A nanobody against a carboxymuconolactone decarboxylase family protein

The target is a carboxymuconolactone decarboxylase family protein from Hyphomicrobiales, and the binder is a 124-residue nanobody. All structures and binding outcomes here are computed, not measured.

Target sequence: MDLERFDKGMDTRKSVLSTEHVENTFRNVNDFTRPLQDMITEICWGQAWADPALDRPRRSILTLGILATLGRFAEFETHLRAGVRNGLTKAELQAMLTHIAVYCGMPIAVECARSMQKVLDAEPM

Starting design: QVQLQESGGGLVQPGGSLRLSCAASGRTDTIRFMGWFRQAPGKGREFVASINALLGPTDYTDSVKGRFTISRDNAKNTMYLQMNNLKPEDTATYYCARLDRPGDYKDEESYDHWGQGTQVTVSS

Predicted starting complex, target first:
Amino acid sequence: MDLERFDKGMDTRKSVLSTEHVENTFRNVNDFTRPLQDMITEICWGQAWADPALDRPRRSILTLGILATLGRFAEFETHLRAGVRNGLTKAELQAMLTHIAVYCGMPIAVECARSMQKVLDAEPM
Amino acid sequence: QVQLQESGGGLVQPGGSLRLSCAASGRTDTIRFMGWFRQAPGKGREFVASINALLGPTDYTDSVKGRFTISRDNAKNTMYLQMNNLKPEDTATYYCARLDRPGDYKDEESYDHWGQGTQVTVSS
Repeated sequence: MDLERFDKGMDTRKSVLSTEHVENTFRNVNDFTRPLQDMITEICWGQAWADPALDRPRRSILTLGILATLGRFAEFETHLRAGVRNGLTKAELQAMLTHIAVYCGMPIAVECARSMQKVLDAEPM
Repeated sequence: QVQLQESGGGLVQPGGSLRLSCAASGRTDTIRFMGWFRQAPGKGREFVASINALLGPTDYTDSVKGRFTISRDNAKNTMYLQMNNLKPEDTATYYCARLDRPGDYKDEESYDHWGQGTQVTVSS
């Protein structure tokens, strides 16, 4: 484990997903899941998400497109909350729905729209 | 063609309150964040508060937490800063700002559009 990358990864993970979300995740970690969670923190967050070549709104859009394609809507909702928290705009969300409809089909785009409406109907924190 | 205009500044005694308004024009579906900054004489412009344009989460600099509240009325396209329990160190020109491009909402350099500023003076 690269400790510098892990520490950067933890900061990035909390900044993107929120401190509360990350603390809850680690509250549920056990001996079986810890090695995976450490790898996620170091590599996913400390290398991929920490790379400024894609700013956070653009990286969130890419991630949301991947999750929509995989049909992973629980994770889609998590990353949607994070993406909006980190500055995704209404125009970007609407453009993303159109793009998903064109490339993935209407049923997936409608499910993404339901997730977006659910997140947007949640009142400000 | 985005325009921002602050109002509501003035002279107030310590412990007093003021409510600043920031009236905005132009396209609103591209806003990422809106914010308030302030600049005291002889100092740089510093972050005060921000609000996420879509969900409404807020953030504040430590020195104003619990005293200042940022809010937004989407129907009026207006942002507010409610300032309670004002102190002499809050004396500054207050600016509203809008962030449309990717950037850190705490960094003044990230903001694309600025108002003209409104003076807040806290003295006895």

Residues are numbered sequentially along each chain, not by an antibody scheme. The starting design sits over a turn between two target helices. In CDR1, D29 lies against target K90 and A91, with backbone-to-backbone hydrogen bonding. R32 forms a salt bridge with target E92, hydrogen-bonds to the G87 backbone and contacts target P57 and T89, while F33 rests on target N86 and G87.

In CDR2, N52 hydrogen-bonds to the backbone of target V84 and R85. L54 and L55 both cover target V84 and L120, with L54 also reaching K90 and L55 reaching V119. P102 in CDR3 meets target D55 and P57. This design is the current lead until a variant beats it.

Round 1. The variant assessed is P102V, and its predicted binding is on par with that of the current lead. Valine rests on target D55 and P57 as proline does, suggesting that either compact nonpolar side chain serves this part of CDR3. Elsewhere, R32 loses contact with target P57 and L55 with target V119, at no evident net cost. P102 stays.

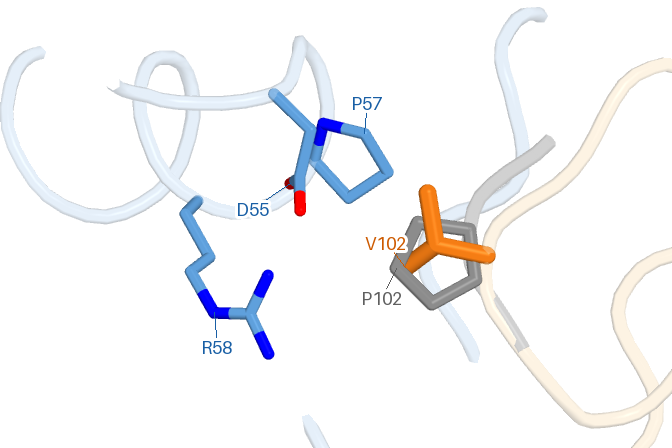
P102V beside target D55, P57 and R58, with the old side chain in gray, the new one in orange and target residues in blue. In every panel, a dashed line is a polar contact in that particular model; the text counts only contacts that most of the models share.

Round 2. I31T+N52I+P102I is worth a look because it greatly impairs predicted binding. The variant has no reliable placement on the target, so its contacts are unknown. In the lead, I31 only grazes target T89 and P102 rests on target D55 and P57. Isoleucine cannot reproduce the side-chain hydrogen bonding of N52 to the target backbone, which makes N52I a plausible but unisolated cause. None of the edits is kept.

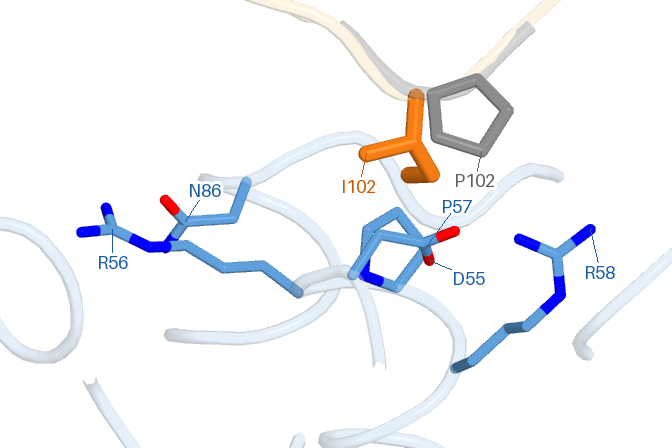
P102I, laid onto the earlier design's pose, with target D55, R56, P57, R58 and N86.

Round 3. Modeled here is F33Y+N52Q+L55F, and it appears to weaken binding sharply. No dependable pose emerges. Each edit enlarges a contact residue: tyrosine adds a hydroxyl near target N86 and G87, glutamine extends the amide that meets the target backbone, and phenylalanine brings a rigid ring toward target V84. Crowding is possible, but the effects cannot be separated, and the lead stands.

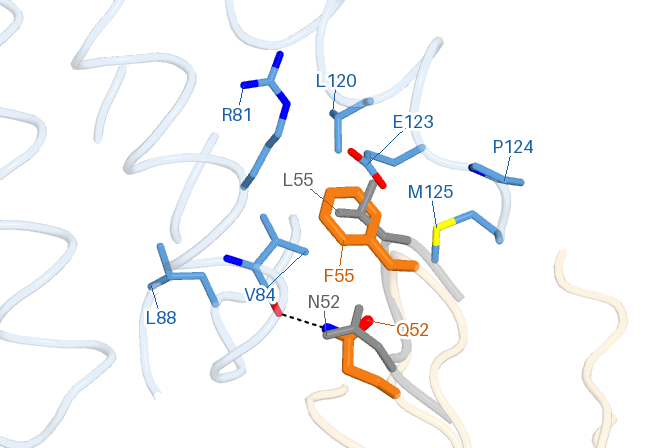
L55F and N52Q with target R81, V84, L88, L120, E123, P124 and M125.

Round 4. I31V is predicted to leave the binder about as potent at binding the target as the current lead. Both side chains only brush target T89, so removing one carbon probably costs the interface little. The edit is not adopted.

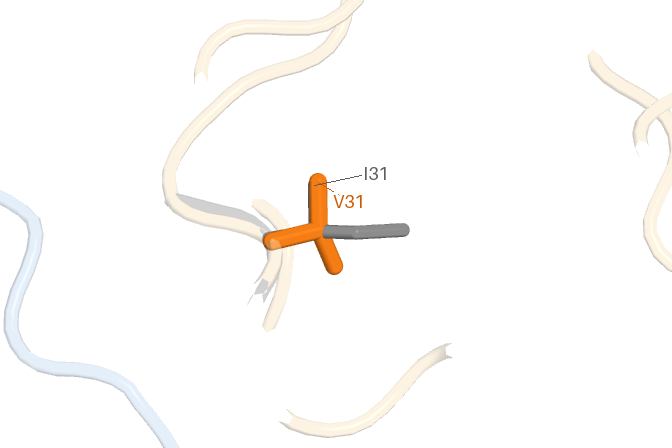
I31V, with no target residue close enough to be drawn.

Round 5. For D29N+L54Y+L55I, predicted binding is far weaker than that of the current lead, and the pose is uncertain. D29N removes a negative charge beside target K90, although asparagine could in principle keep the backbone hydrogen bonding. The other edits reshape the leucine pair covering target V84 and L120. Any of them could contribute, and all are dropped.

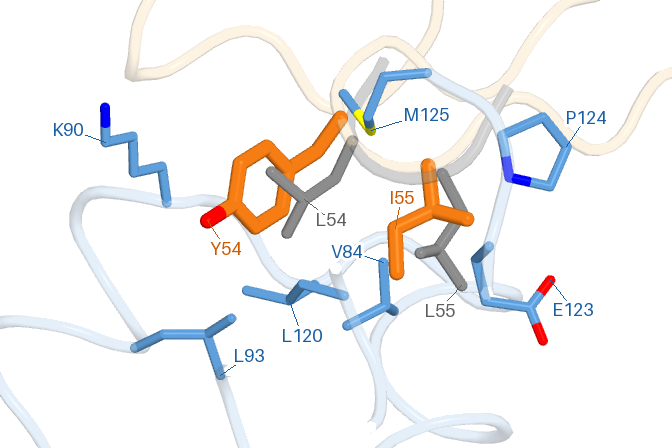
L54Y and L55I with target V84, K90, L93, L120, E123, P124 and M125.

Round 6. L54Y on its own merits a look because it impairs predicted binding, clearly though less severely than the combination in round 5. Leucine fits against target V84, K90 and L120, whereas the tyrosine variant cannot be placed with confidence. A broad ring with a polar tip may suit this largely nonpolar spot less well than a branched aliphatic chain. L54 stays.

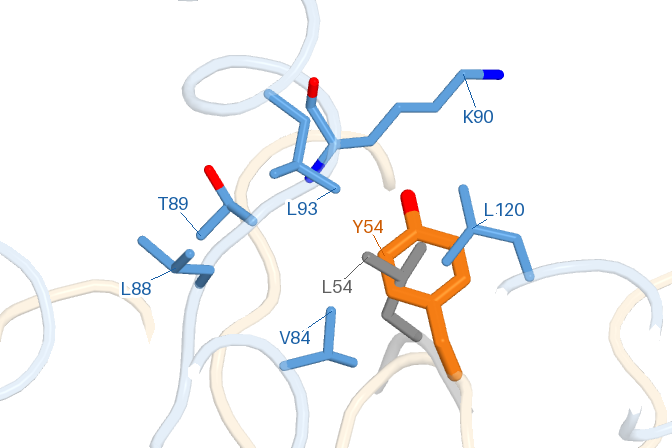
L54Y with target V84, L88, T89, K90, L93 and L120.

Round 7. The model now carries T30Q+R32H+L55M, which appears to impair binding severely. There is no trustworthy pose to inspect. In the lead, T30 barely reaches target T89 and A91, and L55 covers target V84, V119 and L120. Histidine is shorter than arginine and mostly uncharged, so R32H would probably forfeit the salt bridge to target E92, though this round does not isolate it. The lead is unchanged.

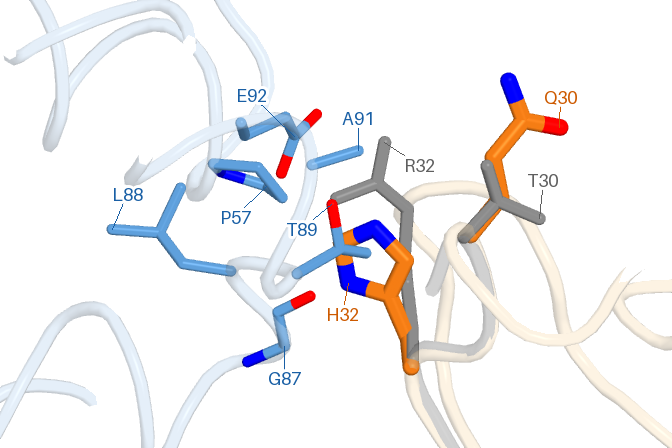
R32H and T30Q, laid onto the earlier design's pose, with target P57, G87, L88, T89, A91 and E92.

Round 8. L55M alone is predicted to make the binder more potent at binding the target than the current lead. Methionine keeps target V84 and V119 but gives up L120, so the contacts do not explain the gain. Its flexible, unbranched chain may simply settle more comfortably on this surface. The result also points to T30Q, R32H or both as the trouble in round 7. The L55M variant becomes the current lead.

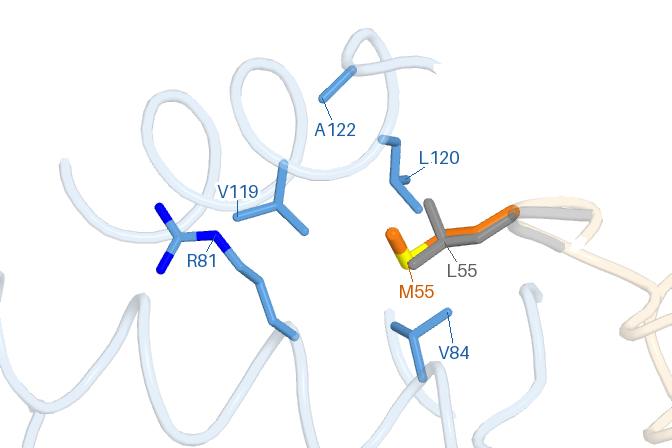
L55M with target R81, V84, V119, L120 and A122.

Round 9. Next assessed is D29H+R32G+L54M, whose computed binding is far weaker than that of the current lead. No reliable pose is found. Glycine removes the side chain that pairs with target E92, histidine replaces the acid beside target K90, and methionine alters the shape facing target V84 and L120. Losing the arginine is a reasonable suspect, but the blame cannot be assigned. All are discarded.

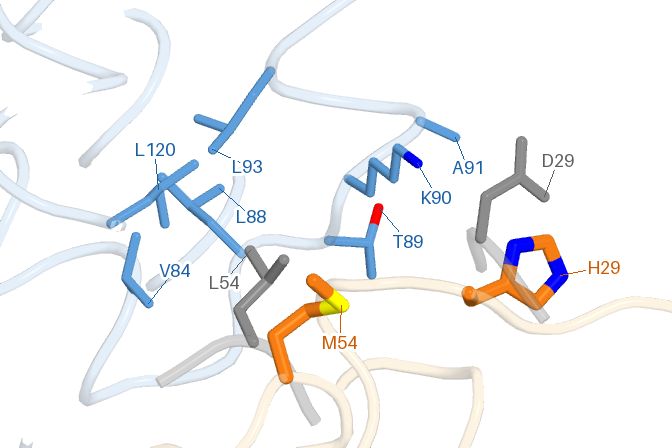
L54M and D29H, laid onto the earlier design's pose, with target V84, L88, T89, K90, A91, L93 and L120.

Round 10. I31V gets another look, now alongside M55, and it barely moves predicted binding. As in round 4, both side chains merely graze target T89, consistent with a peripheral position. The lead keeps I31.

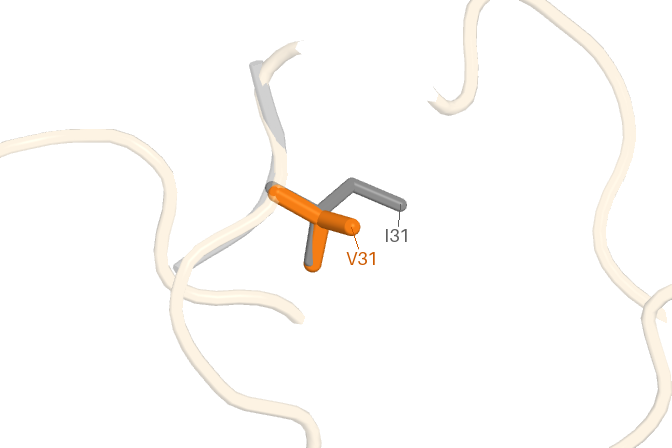
I31V again, with no target residue near enough to be shown.

Round 11. F33D is modeled by itself, and it appears to damage binding heavily, leaving no dependable pose. In the lead, the phenyl ring lies on target N86 and G87, where glycine's lack of a side chain lets a flat ring approach the backbone. Aspartate probably loses that cover and puts a charge where it is costly to bury. F33 stays.

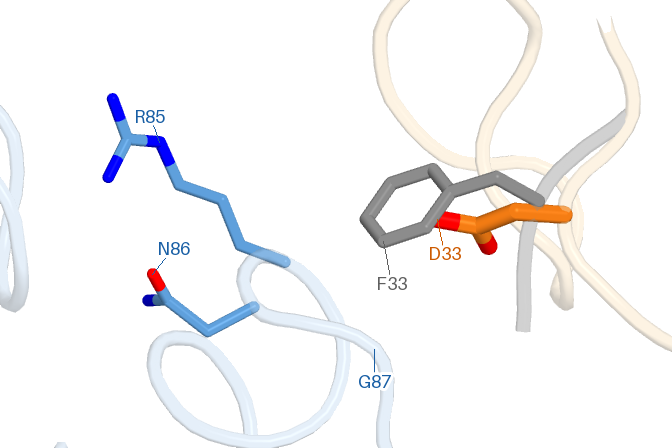
F33D, laid onto the earlier design's pose, with target R85, N86 and G87.

Round 12. D29E+R32H+F33W is expected to make the binder much less potent at binding the target than the current lead. The variant has no settled placement. Glutamate keeps the charge near target K90 and tryptophan keeps a ring for target N86 and G87, but both are larger than the residues they replace. Histidine again is a poor stand-in for the arginine paired with target E92. No single cause is established, and nothing is kept.

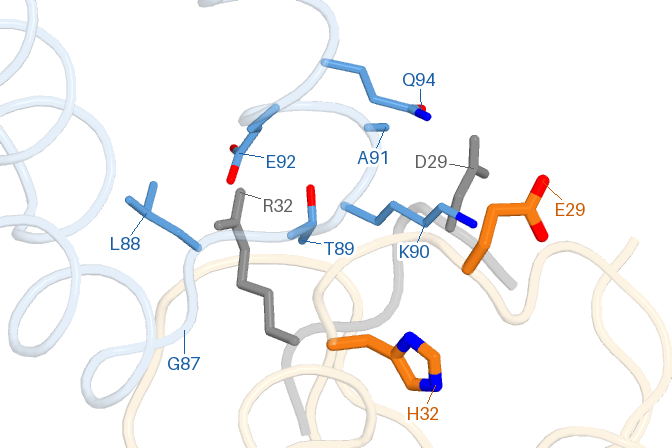
R32H and D29E, laid onto the earlier design's pose, with target G87, L88, T89, K90, A91, E92 and Q94.

Round 13. With R27N+N52H+P102I, predicted binding is far weaker than that of the current lead, and the pose is unreliable. R27 only skims target A91, and P102 has tolerated valine. That casts suspicion on N52H, whose ring may not reproduce the hydrogen bonding to target V84 and R85. However, P102I also appears in round 2 and cannot be cleared. The lead stands.

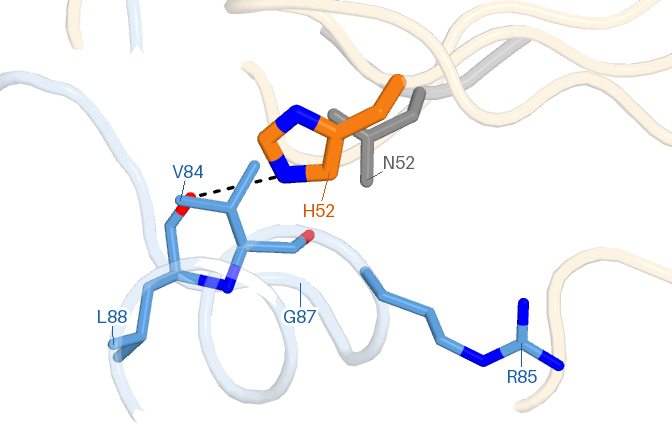
N52H with target V84, R85, G87 and L88.

Round 14. P57S, in the binder's CDR2, is worth a look because it improves predicted binding. Proline only grazes target P124, and serine lightly touches both P124 and M125. Nearby, binder L54 gains contact with target L93, and M55 with target R85. Removing proline's backbone constraint may let the loop seat better, making the benefit indirect. This variant becomes the current lead.

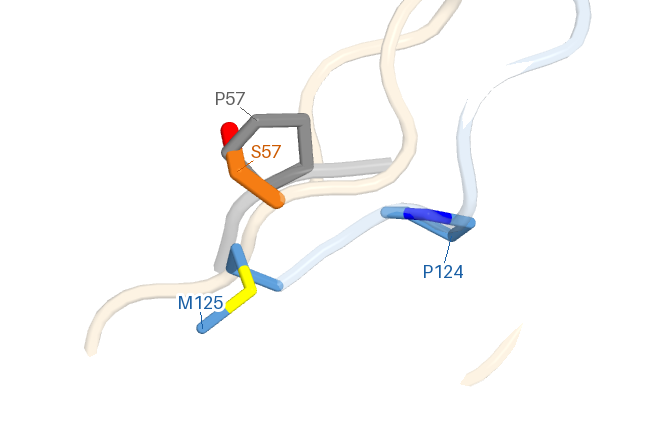
Binder edit P57S with target P124 and M125.

Round 15. Modeled in this case is I31V+G56N+L99Q, and it appears to enhance binding. G56 barely reaches target P124, whereas N56 hydrogen-bonds to its backbone and rests against M125. Binder M55 gains target E123, while L54 loses target L93. Position 31 still just brushes target T89, and position 99 in CDR3 has no steady target contact before or after. G56N is the likeliest contributor, though it is not tested alone. All three edits are carried forward.

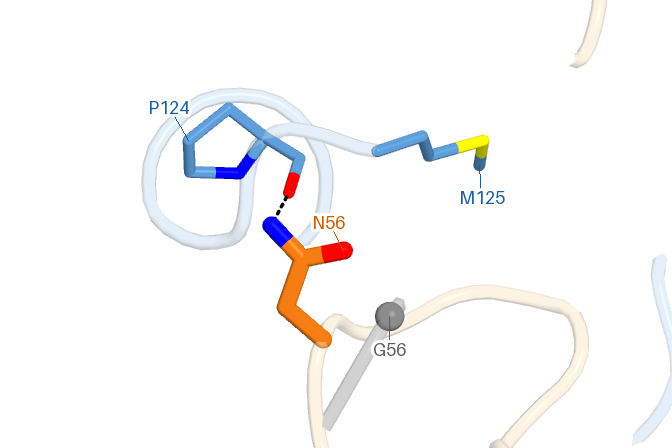
G56N with target P124 and M125.

The best design overall is the lead from round 15, carrying I31V+L55M+G56N+P57S+L99Q. Its predicted binding is far better than that of the starting design, and its interface is modeled with confidence.

Final design: QVQLQESGGGLVQPGGSLRLSCAASGRTDTVRFMGWFRQAPGKGREFVASINALMNSTDYTDSVKGRFTISRDNAKNTMYLQMNNLKPEDTATYYCARQDRPGDYKDEESYDHWGQGTQVTVSS

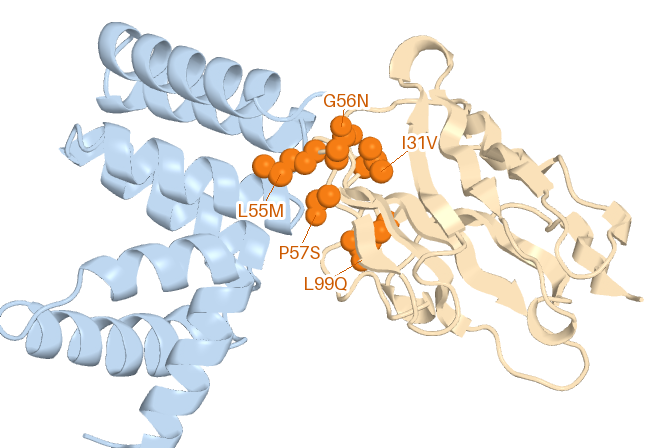
The whole final complex, with the target in pale blue, the binder in pale orange and side chains that differ from the start as orange spheres.

The predictions favor preserving the grip on the target's turn from V84 to E92. That means binder D29 against K90 and A91, the long cationic R32 reaching E92, the F33 ring over N86 and G87, and the short amide of N52 at the V84 and R85 backbone. Every variant altering these residues fares far worse, although only F33 is changed in isolation.

They also favor aliphatic cover for target V84, with leucine at binder position 54 and flexible methionine at 55. The gains involve CDR2, which ends up engaging the target's tail, E123 to M125, with asparagine at 56 bonding to the backbone and serine replacing proline at 57. Framework R72 and N74 also contact target M125 in the final model. Binder positions 31 and 102 tolerate valine without a clear gain. The predictions argue against aspartate at 33, tyrosine at 54, and combinations that disturb the residues gripping the turn.